# An antibody Fv against a bacterial VOC family protein

The Fv covers a patch of a bacterial VOC family protein where several loops run beside strands, presenting a mixture of aromatic rings, charged side chains and exposed backbone. Every structure and binding outcome here is computed rather than measured.

Target sequence: MIEPIGIYHIGIPVDDLDRAEGFYTKVLGMKVAARIGESGARLVRLKCGDADVVLFQRPRPLRRNTLQEDGIAHQAFEVAPETFDEAVAFLKSQGYYHEGPVVRPSGRAVYFFDSEGNYQQLHASQ

Starting Fv: VH: EVQLVESGGGLVQPGGSLKLSCAASGFTFRSNHMNWVRQAPGKGLEWVARILSKSYNYDTYYADSVKDRFTISRDDSKNTAYLQMNNLKTEDTAVYYCARINVVYGNREDYWGQGTLVTVSS VL: QTVVTQEPSLTVSPGGTVTLTCGSSTGAVTGANAVNWVQQKPGQAPRGLIGSTNYRLSGTPARFSGSLLGGKAALTLSGVQPEDEAEYYCLLGYSNHRVFGGGTKLTVL

Computed backbone of the complex, before any changes:
Amino acid sequence: MIEPIGIYHIGIPVDDLDRAEGFYTKVLGMKVAARIGESGARLVRLKCGDADVVLFQRPRPLRRNTLQEDGIAHQAFEVAPETFDEAVAFLKSQGYYHEGPVVRPSGRAVYFFDSEGNYQQLHASQ
Amino acid sequence: EVQLVESGGGLVQPGGSLKLSCAASGFTFRSNHMNWVRQAPGKGLEWVARILSKSYNYDTYYADSVKDRFTISRDDSKNTAYLQMNNLKTEDTAVYYCARINVVYGNREDYWGQGTLVTVSS
Amino acid sequence: QTVVTQEPSLTVSPGGTVTLTCGSSTGAVTGANAVNWVQQKPGQAPRGLIGSTNYRLSGTPARFSGSLLGGKAALTLSGVQPEDEAEYYCLLGYSNHRVFGGGTKLTVL
């Protein structure tokens, strides 16, 4: 039986690596752990709690989701419950389009798009 | 074949009220956010309001020009969106479209109705 | 007050290439603004062309491409056809609301 012990990293495809690094560091507050690769095959590894976020440059994602809006594939980044309202206020202050916040059994969530148009979530556990 | 069919437009005096309906078919209405967009005669498009799906708690959003006068709503059991317009002004005269405007990566569909004319005139 | 700015009109010859732009008064336009492009021909309802900056919607000809260019959203038509004569609107998302640009009248001569 395979028994995973955690998530090592998640990969997020981006159209412009420098623009995406700016968003994930300046908006989402992540720190760069490494920049790897050469022209045409670059990636950036960011720290996010116990796991890494890996941004890798492609012109477009190789496969597109056709899910309805309620089922769009995305990542959920955990924020401290006491900072959730500040995070939403920050999205508003920057003029970033968002959906929610909404209350769920797991806590509160707000949905937005990164600089590359990837659908993302901030989640705060109850 | 997807259809969005607006109805309820007509002539109304300033200060009056009107309720628009948008009947949807051919797609999973309950899973989609819905919009109203208007176009005054000879003018461009103006976004008016949006109502989110049930999964997003049916939250509503409005353009500043209509806030507190217009109310967007939906009935998922009837596949219908509504726009209640109160305290109408002459500047509200427009063709009103309902629309499903795709904002998500990977969905290839937008839907627009044919529009319904609202005329606010003495 | 947020203003979304488009060229009022552009002219292109059949077979030519033209780029329409969409700028925001709040700053650079990115994918975080949920960019859409909409076509409207005279006397017709609007029709979606592009979602999510560069994603061609169903039925959008391959000659239409969306991009981000110089801090603006851009719609490029390559190999323009006479039937492309229309008004083109961009739609940007801000916070909880959306804003259309003023529209670009494209004339094909």

Numbering is sequential along each chain, without an antibody scheme. Each mutant is built on and compared with the reference, the best design so far.

## Heavy-chain tyrosine 56 to phenylalanine

This mutation is predicted to be favorable and is carried forward. In CDR-H2, either ring lies against target Glu99, Val102 and Tyr111. The hydrogen bond to target Tyr119 disappears, as does one from heavy-chain Ser55 to target Asp70, suggesting that packing matters more here than the hydroxyl.

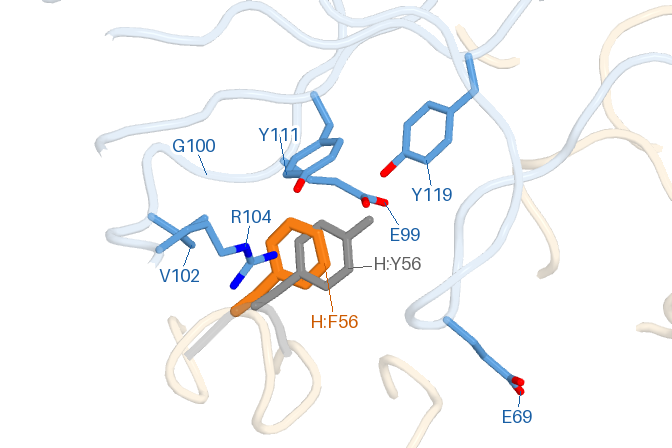
Heavy-chain tyrosine 56 (gray) to phenylalanine (orange), with target residues including Glu99, Val102 and Tyr111 in blue. Each close-up shows one of several predicted models, with close polar atoms joined by dashes; only those that persist from model to model count as bonds in the text.

## Heavy-chain phenylalanine 56 to alanine

The model suggests that alanine leaves affinity far lower, so Phe56 stays. The Fv can no longer be placed reliably on the target. A methyl group probably cannot cover target Glu99, Val102 and Tyr111 as the ring does.

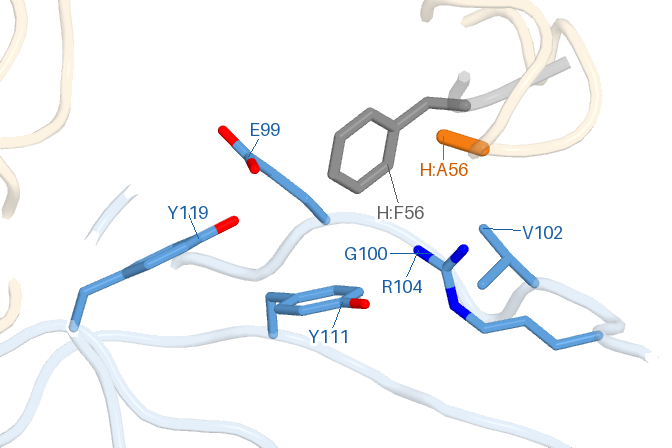
Heavy-chain phenylalanine 56 to alanine, with target Glu99, Val102 and Tyr111.

## Light-chain tyrosine 55 to asparagine

The predicted binding outlook is neutral, and the reference stands. Neither side chain makes a lasting target contact from this CDR-L2 position.

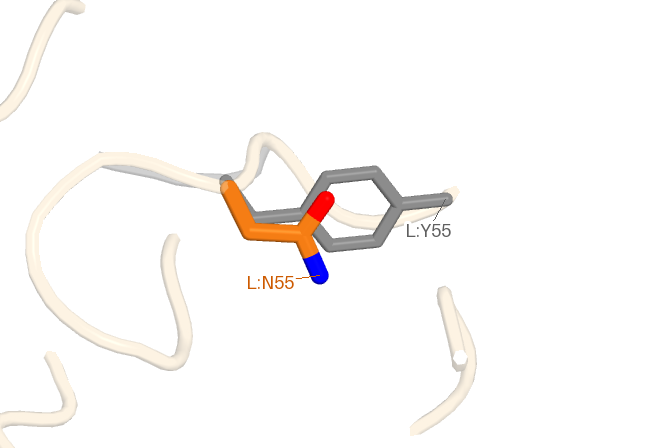
Light-chain tyrosine 55 to asparagine, with no target residue near enough to draw.

## Heavy-chain arginine 50 to methionine

Methionine is predicted to be strongly unfavorable and is dropped. Arg50 in CDR-H2 both rests against target Tyr97 and hydrogen-bonds to it, whereas the mutant has no well-defined binding mode. Methionine is long but lacks the guanidinium, so charge or hydrogen bonding probably matters here.

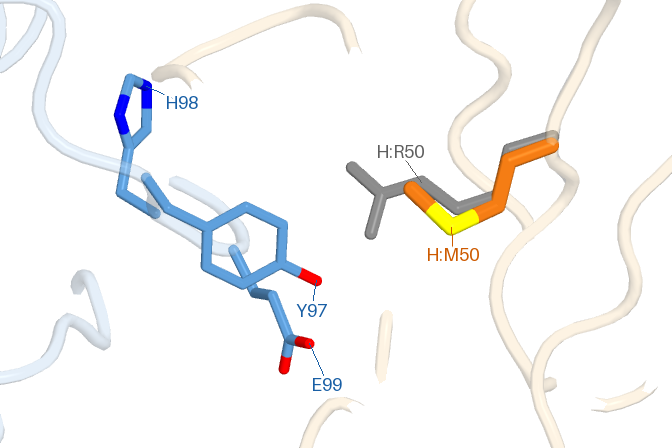
Heavy-chain arginine 50 to methionine, overlaid on the reference pose, with target Tyr97, His98 and Glu99.

## Light-chain glycine 93 to alanine

Modelled affinity stays about where it was, so Gly93 remains. In CDR-L3, glycine only grazes target Gly95 and Tyr97, while alanine packs against Tyr97. Losses nearby may offset this: light-chain Ala34 leaves that ring, and light-chain Ser95 loses its backbone hydrogen bond with target His98.

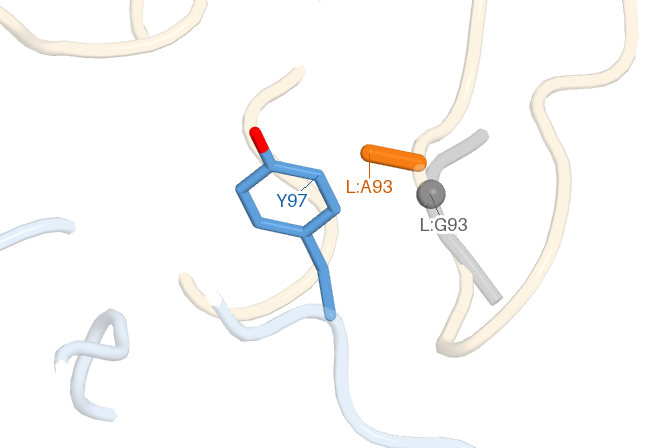
Light-chain glycine 93 to alanine, with target Tyr97.

## Heavy-chain valine 104 to histidine

The expected effect on binding is neutral, and the reference holds. Valine in CDR-H3 just brushes target Phe113, whereas histidine meets both Phe113 and Tyr119. The cost of burying a polar ring may cancel the added packing.

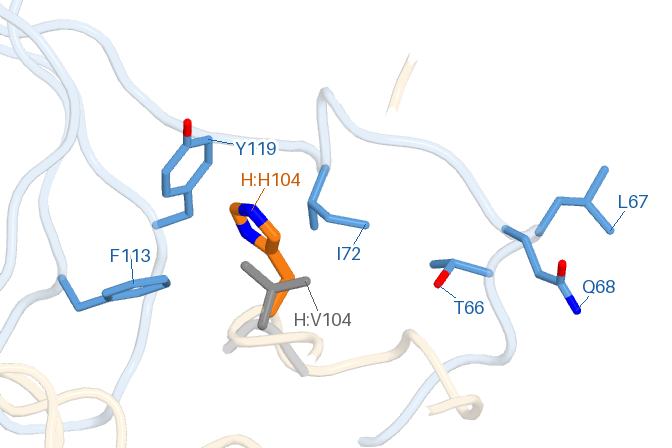
Heavy-chain valine 104 to histidine, with target Phe113 and Tyr119.

## Heavy-chain valine 104 to proline and arginine 108 to lysine

Together these mutations are predicted to be favorable, and both join the reference. Pro104 sits more fully against target Phe113, and Lys108 skims target Thr66, where arginine has no consistent partner. Heavy-chain Tyr105 also gains packing against target Ile72 and Tyr119. Proline may shape CDR-H3 to suit this hydrophobic patch, but neither mutation is tested alone.

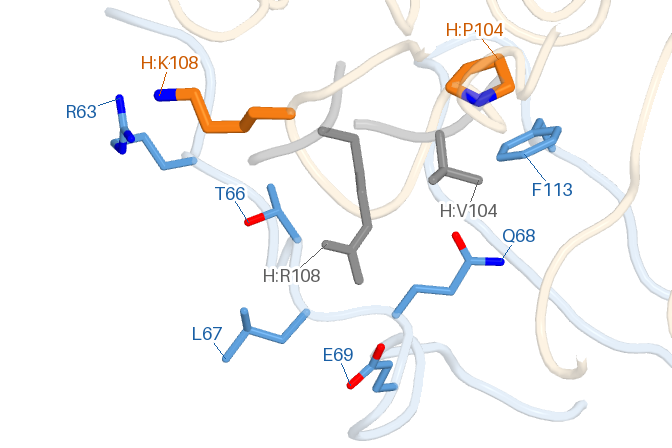
Heavy-chain valine 104 to proline and arginine 108 to lysine, with target Thr66 and Phe113.

## Heavy-chain tyrosine 105 to lysine

The model suggests that lysine leaves affinity much as before, so Tyr105 stays. Tyrosine lies against target Ile72, Phe113 and Tyr119. Lysine keeps only the last of these but forms a salt bridge with target Glu99, apparently an even trade.

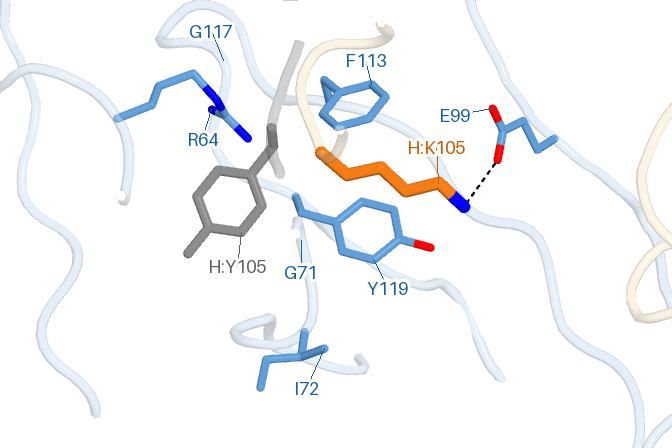
Heavy-chain tyrosine 105 to lysine, with target Ile72, Glu99, Phe113 and Tyr119.

## Heavy-chain tyrosine 105 to leucine

The computed outlook is neutral, leaving the reference unchanged. Leucine gives up the ring's packing and retains only a glancing contact with target Ile72. The contacts do not explain why this costs so little.

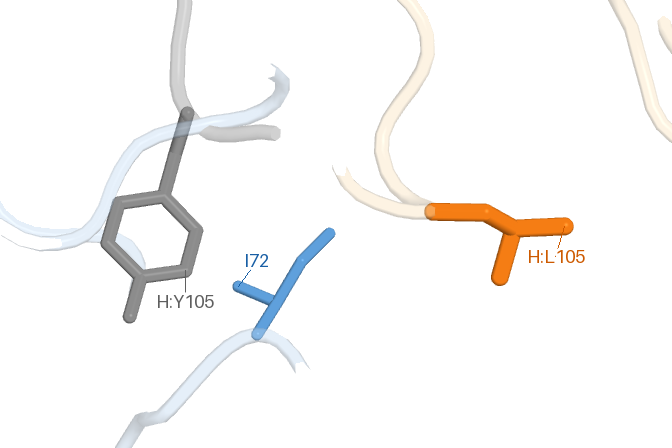
Heavy-chain tyrosine 105 to leucine, with the reference overlaid on the mutant pose beside target Ile72.

## Light-chain alanine 34 to proline

Proline is predicted to favor binding, and this mutant becomes the reference. Both residues contact target Tyr97 and Phe113 from CDR-L1. Neighboring light-chain Asn33 gains a hydrogen bond to the backbone of target Gly95, although light-chain Arg98 loses its packing against target Tyr97. Proline's restricted backbone may steady the loop in a suitable shape.

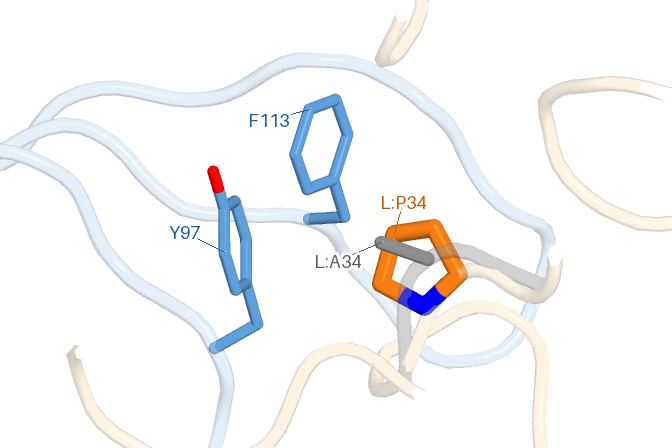
Light-chain alanine 34 to proline, with target Tyr97 and Phe113.

## Heavy-chain glycine 106 to tyrosine and lysine 108 to glutamine

Modelled affinity falls with this pair, and neither is kept. Gly106 lightly touches target Thr66, Leu67 and Gln68, while tyrosine settles against target Ile72. Neither residue at heavy-chain position 108 holds a contact in this comparison. The contacts do not explain the decline, and either mutation could be responsible.

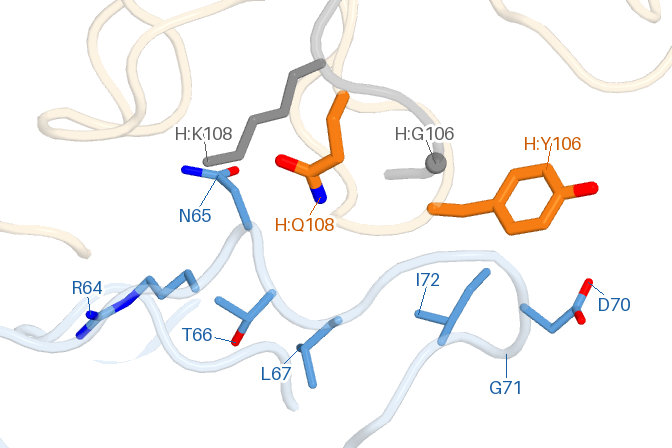
Heavy-chain glycine 106 to tyrosine and lysine 108 to glutamine, with target Thr66, Leu67 and Ile72.

## Light-chain proline 34 to leucine

The predicted binding outlook is negative, so Pro34 stays. Leucine still meets target Tyr97 and Phe113, but light-chain Ala32 and Asn33 lose hydrogen bonds to the backbone of target Tyr97 and Gly95, respectively. A new bond from light-chain Asn96 to target His98 apparently does not compensate. This fits the idea that proline positions its neighbors.

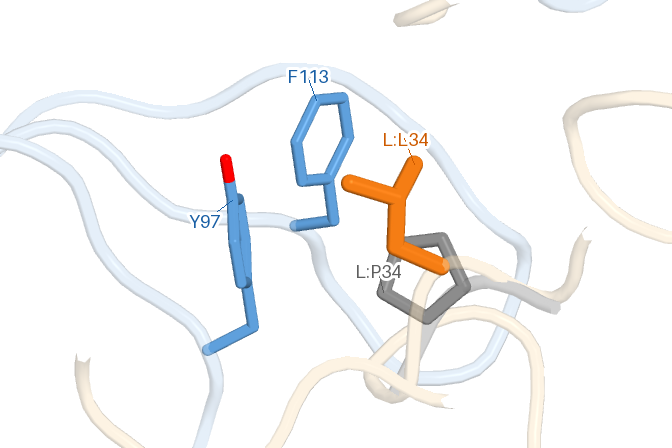
Light-chain proline 34 to leucine, with target Tyr97 and Phe113.

## Heavy-chain asparagine 32 to valine and phenylalanine 56 to glutamate

This pair is predicted to be strongly unfavorable and is discarded. Valine in CDR-H1 loses asparagine's hydrogen bond to target Gln68. Glutamate keeps only target Val102 of the ring's partners, and heavy-chain His33 loses its hydrogen bond to target Glu99. A carboxylate near Glu99 may be repelled, though the two mutations' effects cannot be separated.

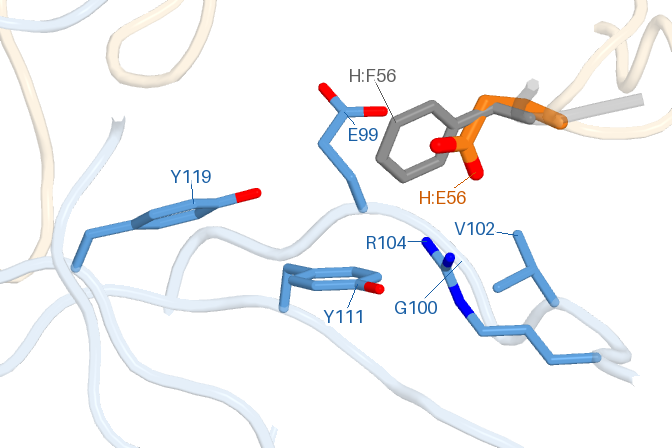
Heavy-chain phenylalanine 56 to glutamate, with target Glu99, Val102 and Tyr111.

## Heavy-chain glycine 106 to proline

The model puts affinity about level with the reference, which stands. Faint contacts with target Thr66, Leu67 and Gln68 give way to a faint one with target Gly71. Glycine's flexibility seems dispensable here.

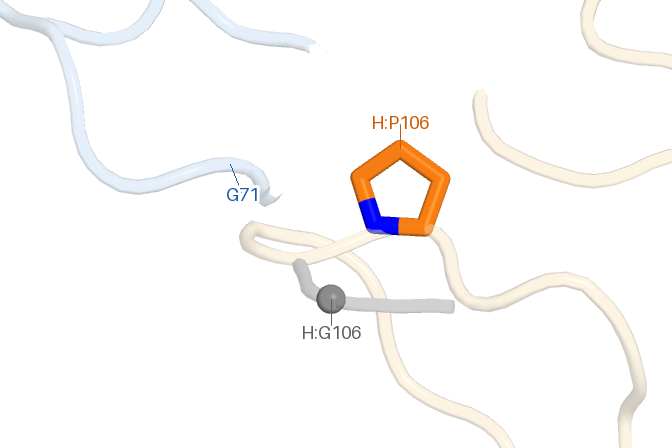
Heavy-chain glycine 106 to proline, with the reference overlaid on the mutant pose beside target Gly71.

## Light-chain asparagine 33 to methionine

Binding is expected to change little, and Asn33 is retained. Methionine replaces the hydrogen bond to the backbone of target Gly95 with packing against the same residue, which appears to serve about as well.

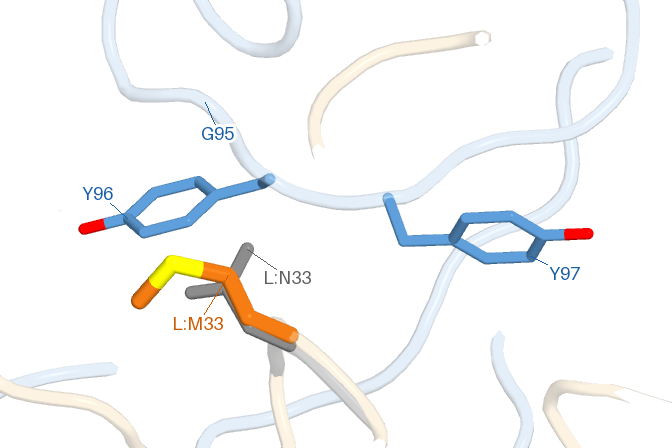
Light-chain asparagine 33 to methionine, with target Gly95, Tyr96 and Tyr97.

## Heavy-chain threonine 28 to tyrosine

Tyrosine is predicted to be unfavorable, so Thr28 stays. Threonine in CDR-H1 touches target Glu69 and hydrogen-bonds to it, whereas tyrosine finds no stable partner, perhaps because its hydroxyl reaches too far. A hydrogen bond appears between light-chain Asn54 and target Arg64 but seems insufficient to compensate.

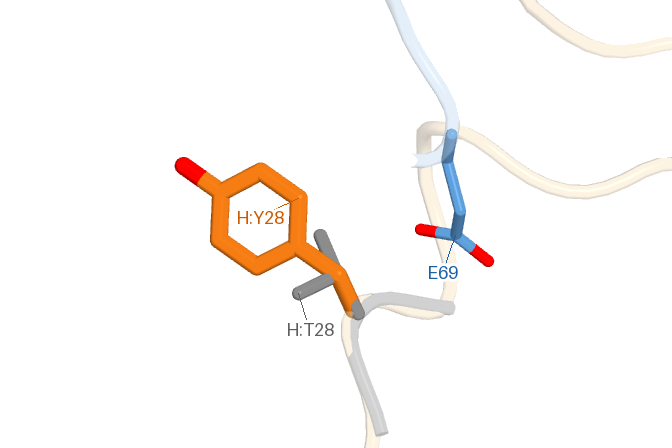
Heavy-chain threonine 28 to tyrosine, with target Glu69.

## The final design and what the target favors

The best design of the series combines heavy-chain tyrosine 56 to phenylalanine, valine 104 to proline and arginine 108 to lysine with light-chain alanine 34 to proline. Its predicted binding ranks far above that of the starting Fv, and its interface is modelled with confidence.

Final Fv: VH: EVQLVESGGGLVQPGGSLKLSCAASGFTFRSNHMNWVRQAPGKGLEWVARILSKSFNYDTYYADSVKDRFTISRDDSKNTAYLQMNNLKTEDTAVYYCARINVPYGNKEDYWGQGTLVTVSS VL: QTVVTQEPSLTVSPGGTVTLTCGSSTGAVTGANPVNWVQQKPGQAPRGLIGSTNYRLSGTPARFSGSLLGGKAALTLSGVQPEDEAEYYCLLGYSNHRVFGGGTKLTVL

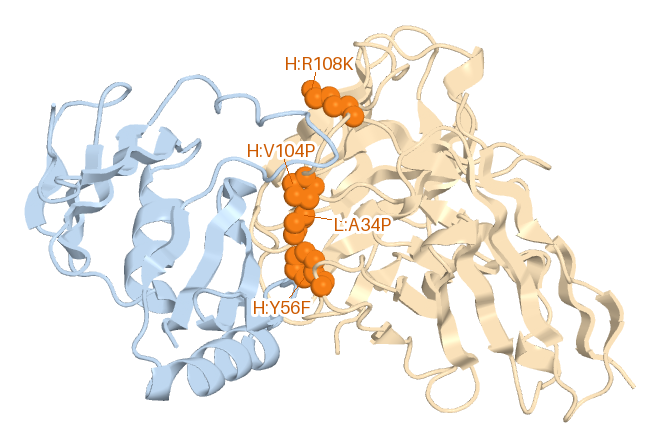
The final complex, with the target pale blue, the Fv pale orange and side chains that differ from the start as orange spheres.

The predictions favor a binder that covers the target's exposed rings. In the heavy chain, that means phenylalanine at 56 against target Val102 and Tyr111, and arginine at 50, which in the final model engages target Tyr97 and forms a salt bridge with Glu99. Proline suits light-chain position 34 against target Tyr97 and Phe113. Heavy-chain Pro104, favored together with Lys108, also meets target Phe113.

Around this core, the favored design keeps short polar side chains at heavy-chain 28 and 32, facing target Glu69 and Gln68, and backbone hydrogen bonds from CDR-L1 and CDR-L3. Heavy-chain 105 and light-chain 33, 55 and 93 tolerate the replacements tried. The predictions argue against removing the ring at heavy-chain 56 or the guanidinium at heavy-chain 50, and against tyrosine at heavy-chain 28 or leucine at light-chain 34.